The target is a NIPSNAP family protein, or possibly one domain of it, and the binder is a nanobody.

Target sequence: MAIFEAESWFPIQGKEAEHDAAMQNFLKWVGAHRHLFKEWKSLRYYVKEIAGPNSGRHFIVWEYEDLASFEAYKKRRRDYPGPYAEYKKNDPYHLGVMDHRNMEVEIWYEIDRPLWLE

Starting nanobody: QLQLQESGPGLVKPSETLSLTCTVSGGSVSSGGFDWGWIRQPPGKGLEWIGDIILLGITDYNPSLENRVTISVDTSKNQFSLKLSSVTAADTAVYYCARGPGSFSDPDEFPVRGQGTLVTVSS

Backbone model:
Amino acid sequence: MAIFEAESWFPIQGKEAEHDAAMQNFLKWVGAHRHLFKEWKSLRYYVKEIAGPNSGRHFIVWEYEDLASFEAYKKRRRDYPGPYAEYKKNDPYHLGVMDHRNMEVEIWYEIDRPLWLE
Amino acid sequence: QLQLQESGPGLVKPSETLSLTCTVSGGSVSSGGFDWGWIRQPPGKGLEWIGDIILLGITDYNPSLENRVTISVDTSKNQFSLKLSSVTAADTAVYYCARGPGSFSDPDEFPVRGQGTLVTVSS
């Protein structure tokens, strides 16, 4: 059963340009190093345009094949002296551009529904 | 606003178990994508990762400590805990509870953490 992780945050006020540059660099780096993120079946990045108090909130949805894939990535990611050491420099979470105190993370599964019209 | 607060005894005798609790407010320990963890800083040294727990039950511990460490979650109290058994003077440190990243990051830099609590191991 596919697992989706939805992570959302606001950029740090006054650092929106730095945040956006960090996100572009992150996506570029991940794209060039896909073998380090093989469990990421997809990554989709959005901004909530009109969402009341959440307007302007950024979010990513990661897709994993199943719970085992999610766990395997989280454990392999801890290879601190290995290939993920360079990733740390490209990981926007550590660059002081995200408001971590308002960050949210959710785990979803996809419900198959007979709602599609063809 | 999310806040983390450590609590527990500041003085522990050698060979006993160090026991700390982190109380989470302004957020939920049940937030399943985050790593909930413990780090420490011995006097005059850098930060050392102790371990974390995800999905309310999947633990990962520093190999140098894993035989002595237990991390657990109490969702009813919105808390997670550290137990470190058989302590020695080398376990004297400032202990921090922390919330690690979702899928972005590595676990050795926890920008969201508590104020820290000094635990001294002394006879």

The site combines a basic, aromatic helical surface (including F70, K74, R77, R78, K88, Y93 and H100) with strand residues such as E5 and V105. Numbering runs sequentially along each chain, not by an antibody scheme, and swapped residues always belong to the binder. All structures and outcomes here are computed predictions, not measurements.

## Variant 1

I54->T in CDR2 and P107->A in CDR3 replace residues resting on target K74 and R78, respectively. Predicted affinity is about level with the start, which remains the running best. Neither new residue holds a steady contact, suggesting that the old ones contribute little.

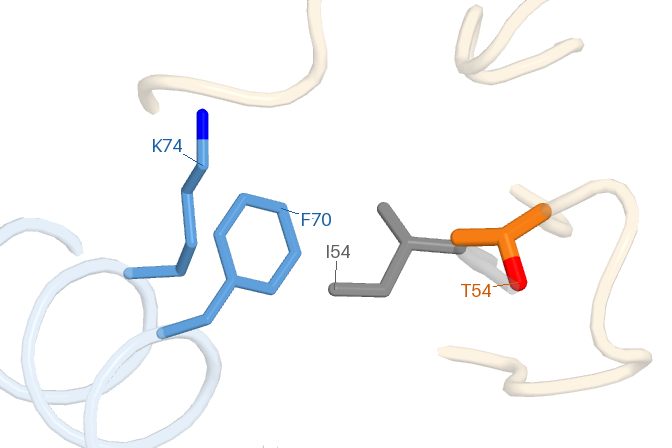
I54->T beside target F70 and K74, with the old side chain gray, the new one orange and target residues blue. Each close-up shows one of several predicted models, with close polar atoms joined by dashes; a bond that most other predictions lack is treated as absent in the text.

## Variant 2

In CDR3, S105->R replaces a serine lying against target Y93, and E109->D shortens an acid bonded to target K88 and H94. Predicted affinity rises sharply, making this the running best. The pose shifts: R105 lies along target R78, while D109 keeps the salt bridge and hydrogen bond. The loop probably sits better, although neither swap can be credited alone.

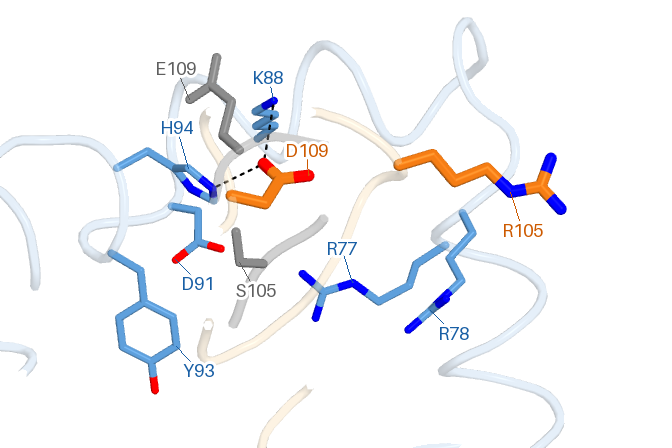
E109->D and S105->R among target R77, R78, K88, Y93 and H94.

## Variant 3

I54->L and S103->F change residues grazing the target around R78, and P111->D removes a proline resting on target H100. The modelled interface deteriorates greatly. F103 reaches target R77 and Y80, and D111 hydrogen-bonds to target Y93 and H100, but binder P101 and F104 lose packing. Removing the rigid proline may unsettle the loop.

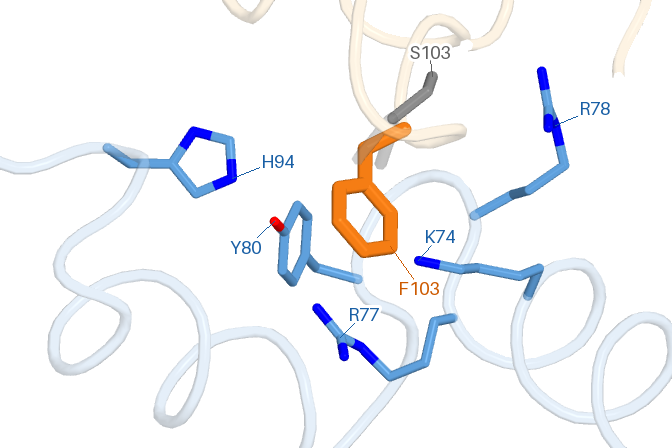
S103->F near target R77, R78 and Y80.

## Variant 4

G32->I enlarges a CDR1 glycine skimming target V105 to I107, while V112->H replaces a valine against target H100 and R101. Predicted affinity falls steeply. I32 meets target I107, but H112 retains only R101, which loses its hydrogen bond to the backbone of binder L2. Histidine may fit this spot less well than compact valine.

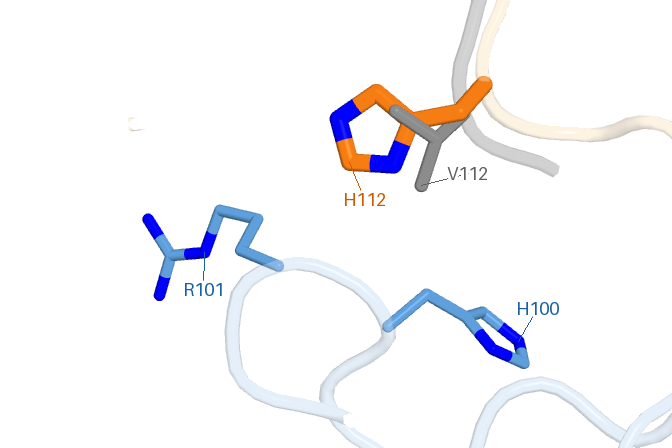
V112->H beside target H100 and R101.

## Variant 5

In CDR2, L55->I alters a contact with target F70, and D60->G removes an acid paired with target R78. The pair is predicted to impair binding. I55 has no steady partner and G60 hardly reaches the arginine, so lost packing and lost charge pairing may both contribute.

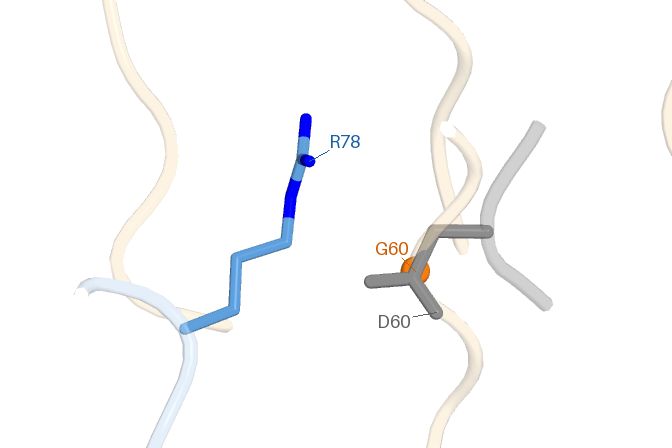
D60->G beside target R78.

## Variant 6

S103->T adds a methyl group to a serine brushing target R77 and R78, and R105->S removes the arginine lying on R78. The modelled interaction gets much weaker. The T103 backbone bonds to target R77, but S105 makes only glancing contact. Together with variant 2, this suggests that the long arginine is useful.

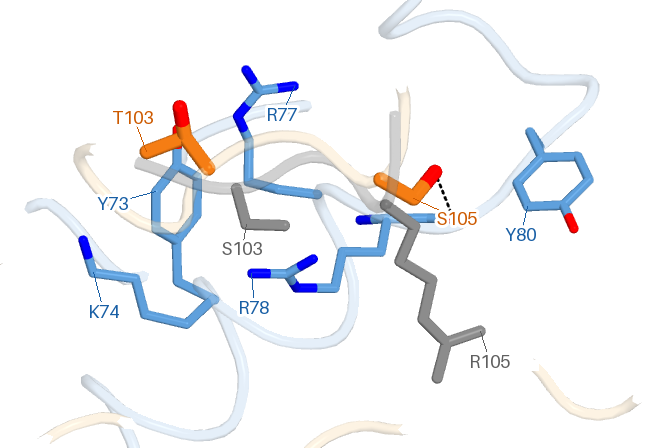
S103->T and R105->S near target R77, R78 and Y80, with the old binder laid onto the new pose.

## Variant 7

S103->G trims the same serine, while F104->I replaces a ring touching target R77, Y84, Y87, K88 and H94. Predicted affinity is far lower. I104 reaches only target Y80 and H94, probably because a small branched side chain cannot cover the same surface as a ring.

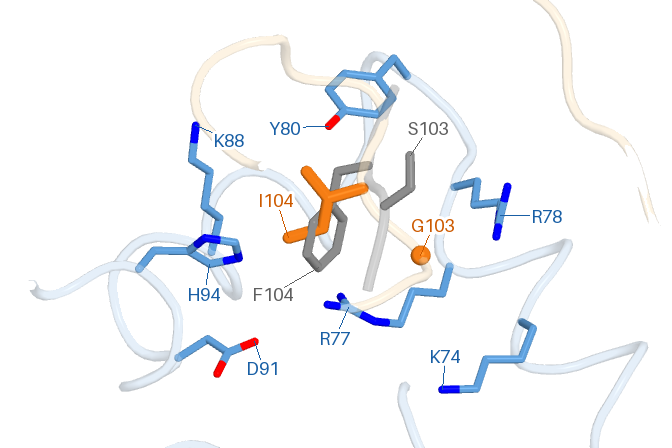
F104->I and S103->G among target R77, Y80, K88 and H94.

## Variant 8

D35->E and D109->E lengthen acids paired with target R78 and K88, respectively. Predicted affinity falls. Both salt bridges survive and nearby CDR3 contacts rearrange, leaving no clear explanation.

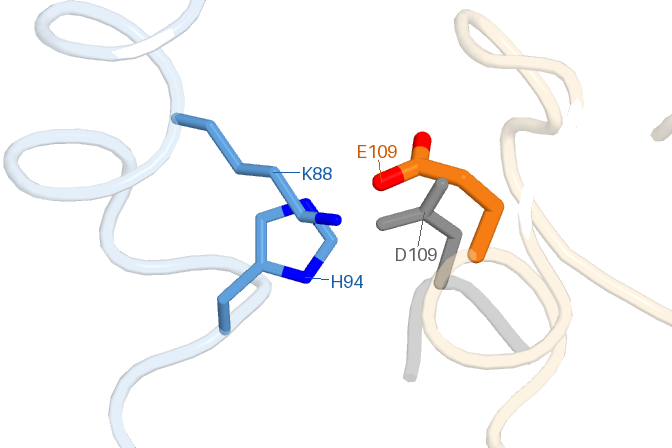
D109->E beside target K88 and H94.

## Variant 9

D60->P replaces an acid bridging to target R78, and P111->L replaces the proline on target H100. The swaps are predicted to impair binding severely. No reliable pose emerges, so contacts cannot be read. Adding one proline and removing another could distort both loops.

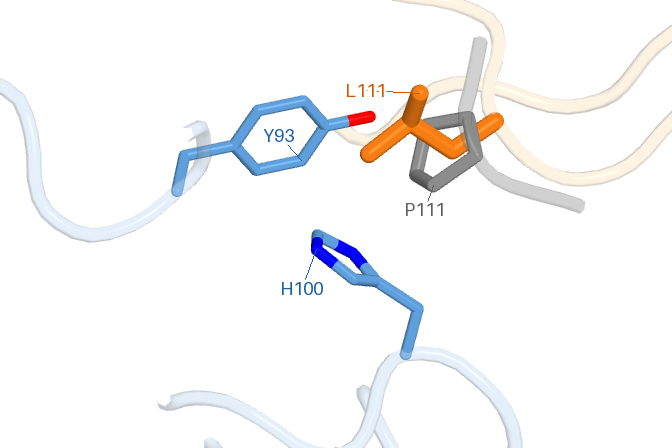
P111->L near target Y93 and H100.

## Variant 10

G102->S changes a glycine whose backbone bonds to target R77, while D106->P and D109->S remove two salt bridges to target K88. The modelled interface deteriorates markedly. In a shifted pose, S102 meets target K74 and P106 rests on K88. Binder D108 takes up a bridge to K88, apparently too little compensation.

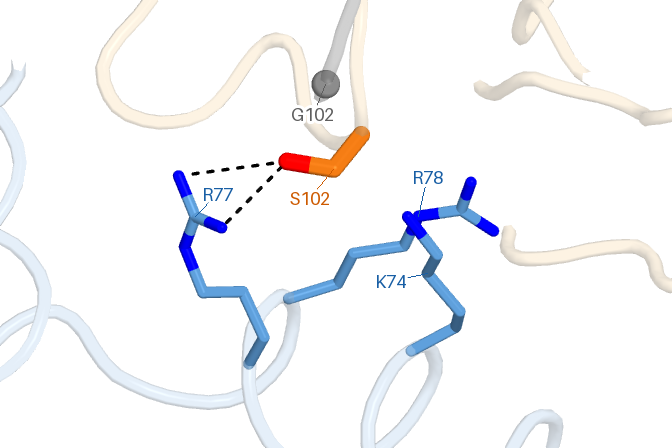
G102->S near target K74, R77 and R78.

## Variant 11

D60->Q neutralizes a partner of target R78, and G102->W enlarges the glycine bonded to target R77. The modelled interaction gets weaker. W102 lies against target R77 and Y87, and Q60 still touches R78, but that arginine loses its salt bridges to binder positions 35 and 60. The added packing probably cannot replace them.

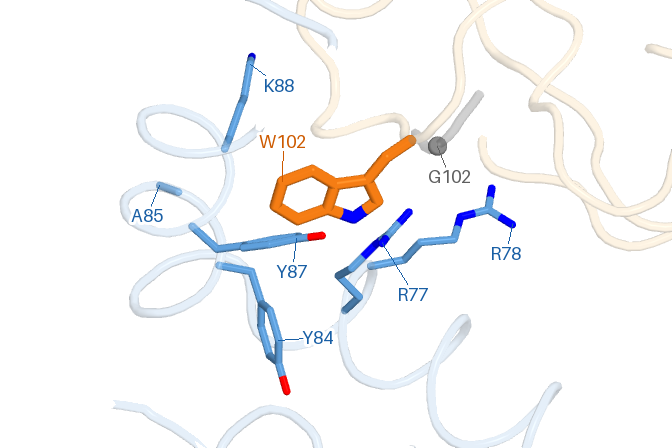
G102->W among target R77, R78, Y84 and Y87.

## Variant 12

F34->R replaces a ring covering target M103 to V105, S103->R a serine grazing target R77, and F104->Q the ring against target Y84 and its neighbors. Predicted affinity falls a long way. R34 and Q104 hydrogen-bond to the target backbone but pack less widely. R103 bridges to target E7 and D91 while approaching the like-charged R77. Lost aromatic packing and repulsion may outweigh the new bonds.

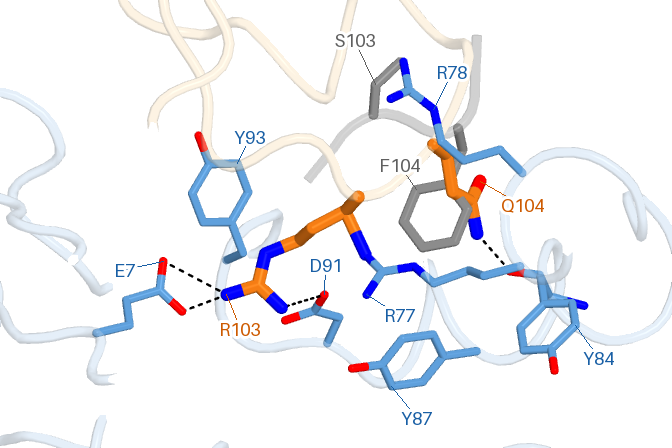
F104->Q and S103->R among target E7, R77, Y84 and D91.

## Variant 13

I54->N changes a residue skimming target K74 and R78, and P101->E replaces a proline against target Y93, H100 and M103. Predicted affinity rises, and this becomes the running best. N54 has no steady contact, while E101 bonds through its backbone to target Y93 despite lying near the acidic target E5 and E7. Binder G33, G102 and S103 form new hydrogen bonds, perhaps helped by a freer backbone.

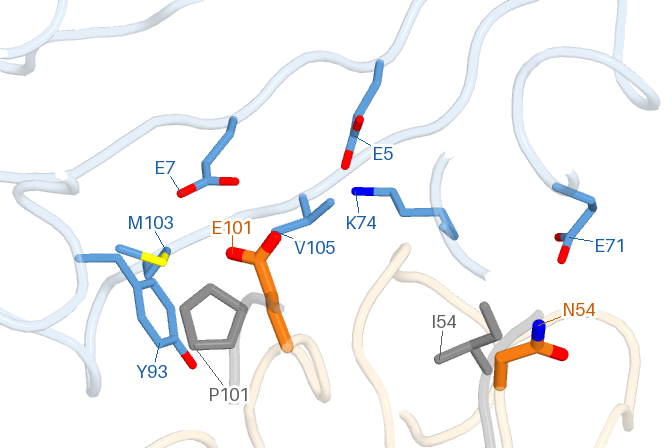
P101->E and I54->N with target E5, E7, K74 and Y93.

## Variant 14

G33->F enlarges a glycine bonded backbone to backbone with target V105, and D106->Y removes a salt bridge to target K88. Predicted affinity is lower. F33 keeps the bond and adds packing against target F70, V105 and I107, while Y106 meets target Y80. The lost charge pair is a plausible cause.

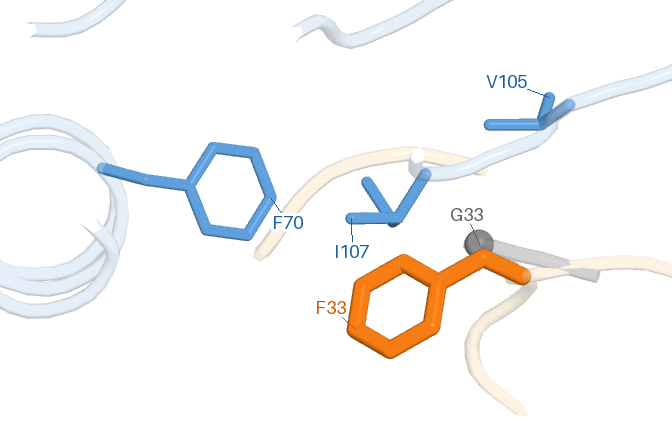
G33->F beside target F70, V105 and I107.

## Variant 15

G57->R changes a glycine with no steady contact, and E101->V replaces the acid lying on target Y93. The modelled interaction is essentially unchanged, and the running best stands. R57 finds no partner, while V101 keeps the backbone bond to Y93 and also touches target V105. Charge at position 101 seems to matter little.

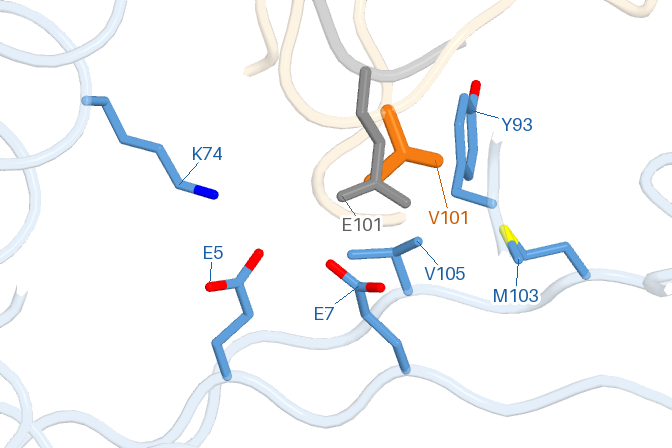
E101->V near target E5, E7, Y93 and V105.

## Variant 16

N54->F replaces a residue without a steady partner, E101->V again changes the acid on target Y93, and S103->Y replaces a serine hydrogen-bonded to target R77. The modelled interface improves, and all three swaps are carried forward. F54 covers target F70 and K74, while Y103 lies against target Y73, K74 and R77 and hydrogen-bonds to target E5. Since V101 brings no evident gain in variant 15, the rings are the likelier contributors.

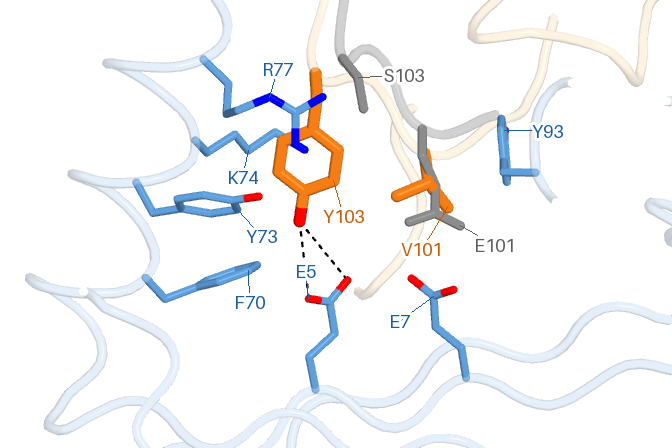
E101->V and S103->Y among target E5, Y73, K74, R77 and Y93.

## Variant 17

G100->Y enlarges a glycine brushing target Y93, and D106->I removes an acid paired with target K88. Predicted affinity is much lower. Y100 gains no firm contact and I106 has none, although binder D109 now bridges to K88. Losing the acid, the glycine's flexibility or both may be responsible.

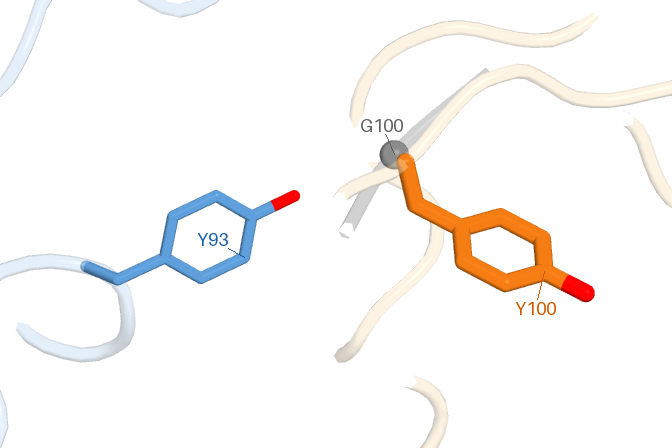
G100->Y beside target Y93.

## The overall best

Variant 16 ranks highest, with predicted affinity far above the start. It differs from the start by I54->F, P101->V, S103->Y, S105->R and E109->D.

Final nanobody: QLQLQESGPGLVKPSETLSLTCTVSGGSVSSGGFDWGWIRQPPGKGLEWIGDIFLLGITDYNPSLENRVTISVDTSKNQFSLKLSSVTAADTAVYYCARGVGYFRDPDDFPVRGQGTLVTVSS

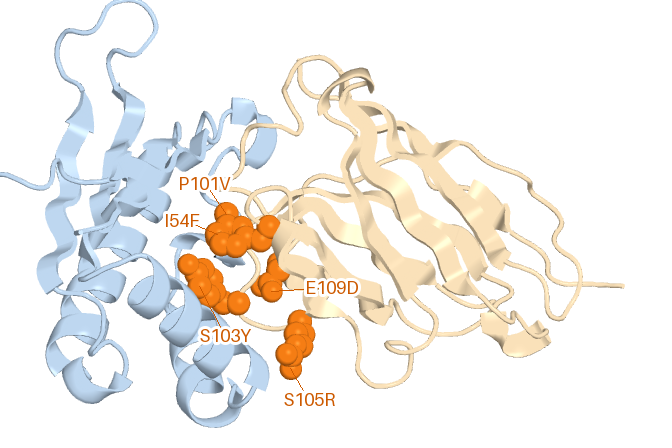
The final complex, with the target pale blue, the binder pale orange and side chains that differ from the start as orange spheres.

## What the predictions favor

The predictions favor acids facing the target's basic helices: binder D35, D52 and D60 around target R78, and binder D106 and D108 at target K88. They also favor well-placed rings, with binder F34 over target M103 to V105, F54 on target F70 and K74, and F104 against target R77, P81, Y84 and K88. Binder Y103 combines such packing with a hydrogen bond to target E5, which phenylalanine's side chain cannot offer.

Elsewhere in CDR3, the preferred design has a long arginine at 105, lying on target R78 and pairing with D79, and backbone bonds from 101 and 109 to target Y93. It keeps glycines at 100 and 102, and compact P111 and V112 against target H100.

Because swaps come in groups, individual costs remain uncertain. Still, predicted affinity falls in every variant that replaces binder D60, G102, F104, D106 or P111. Above all, the predictions argue against trading those acids or that ring for extra contacts elsewhere.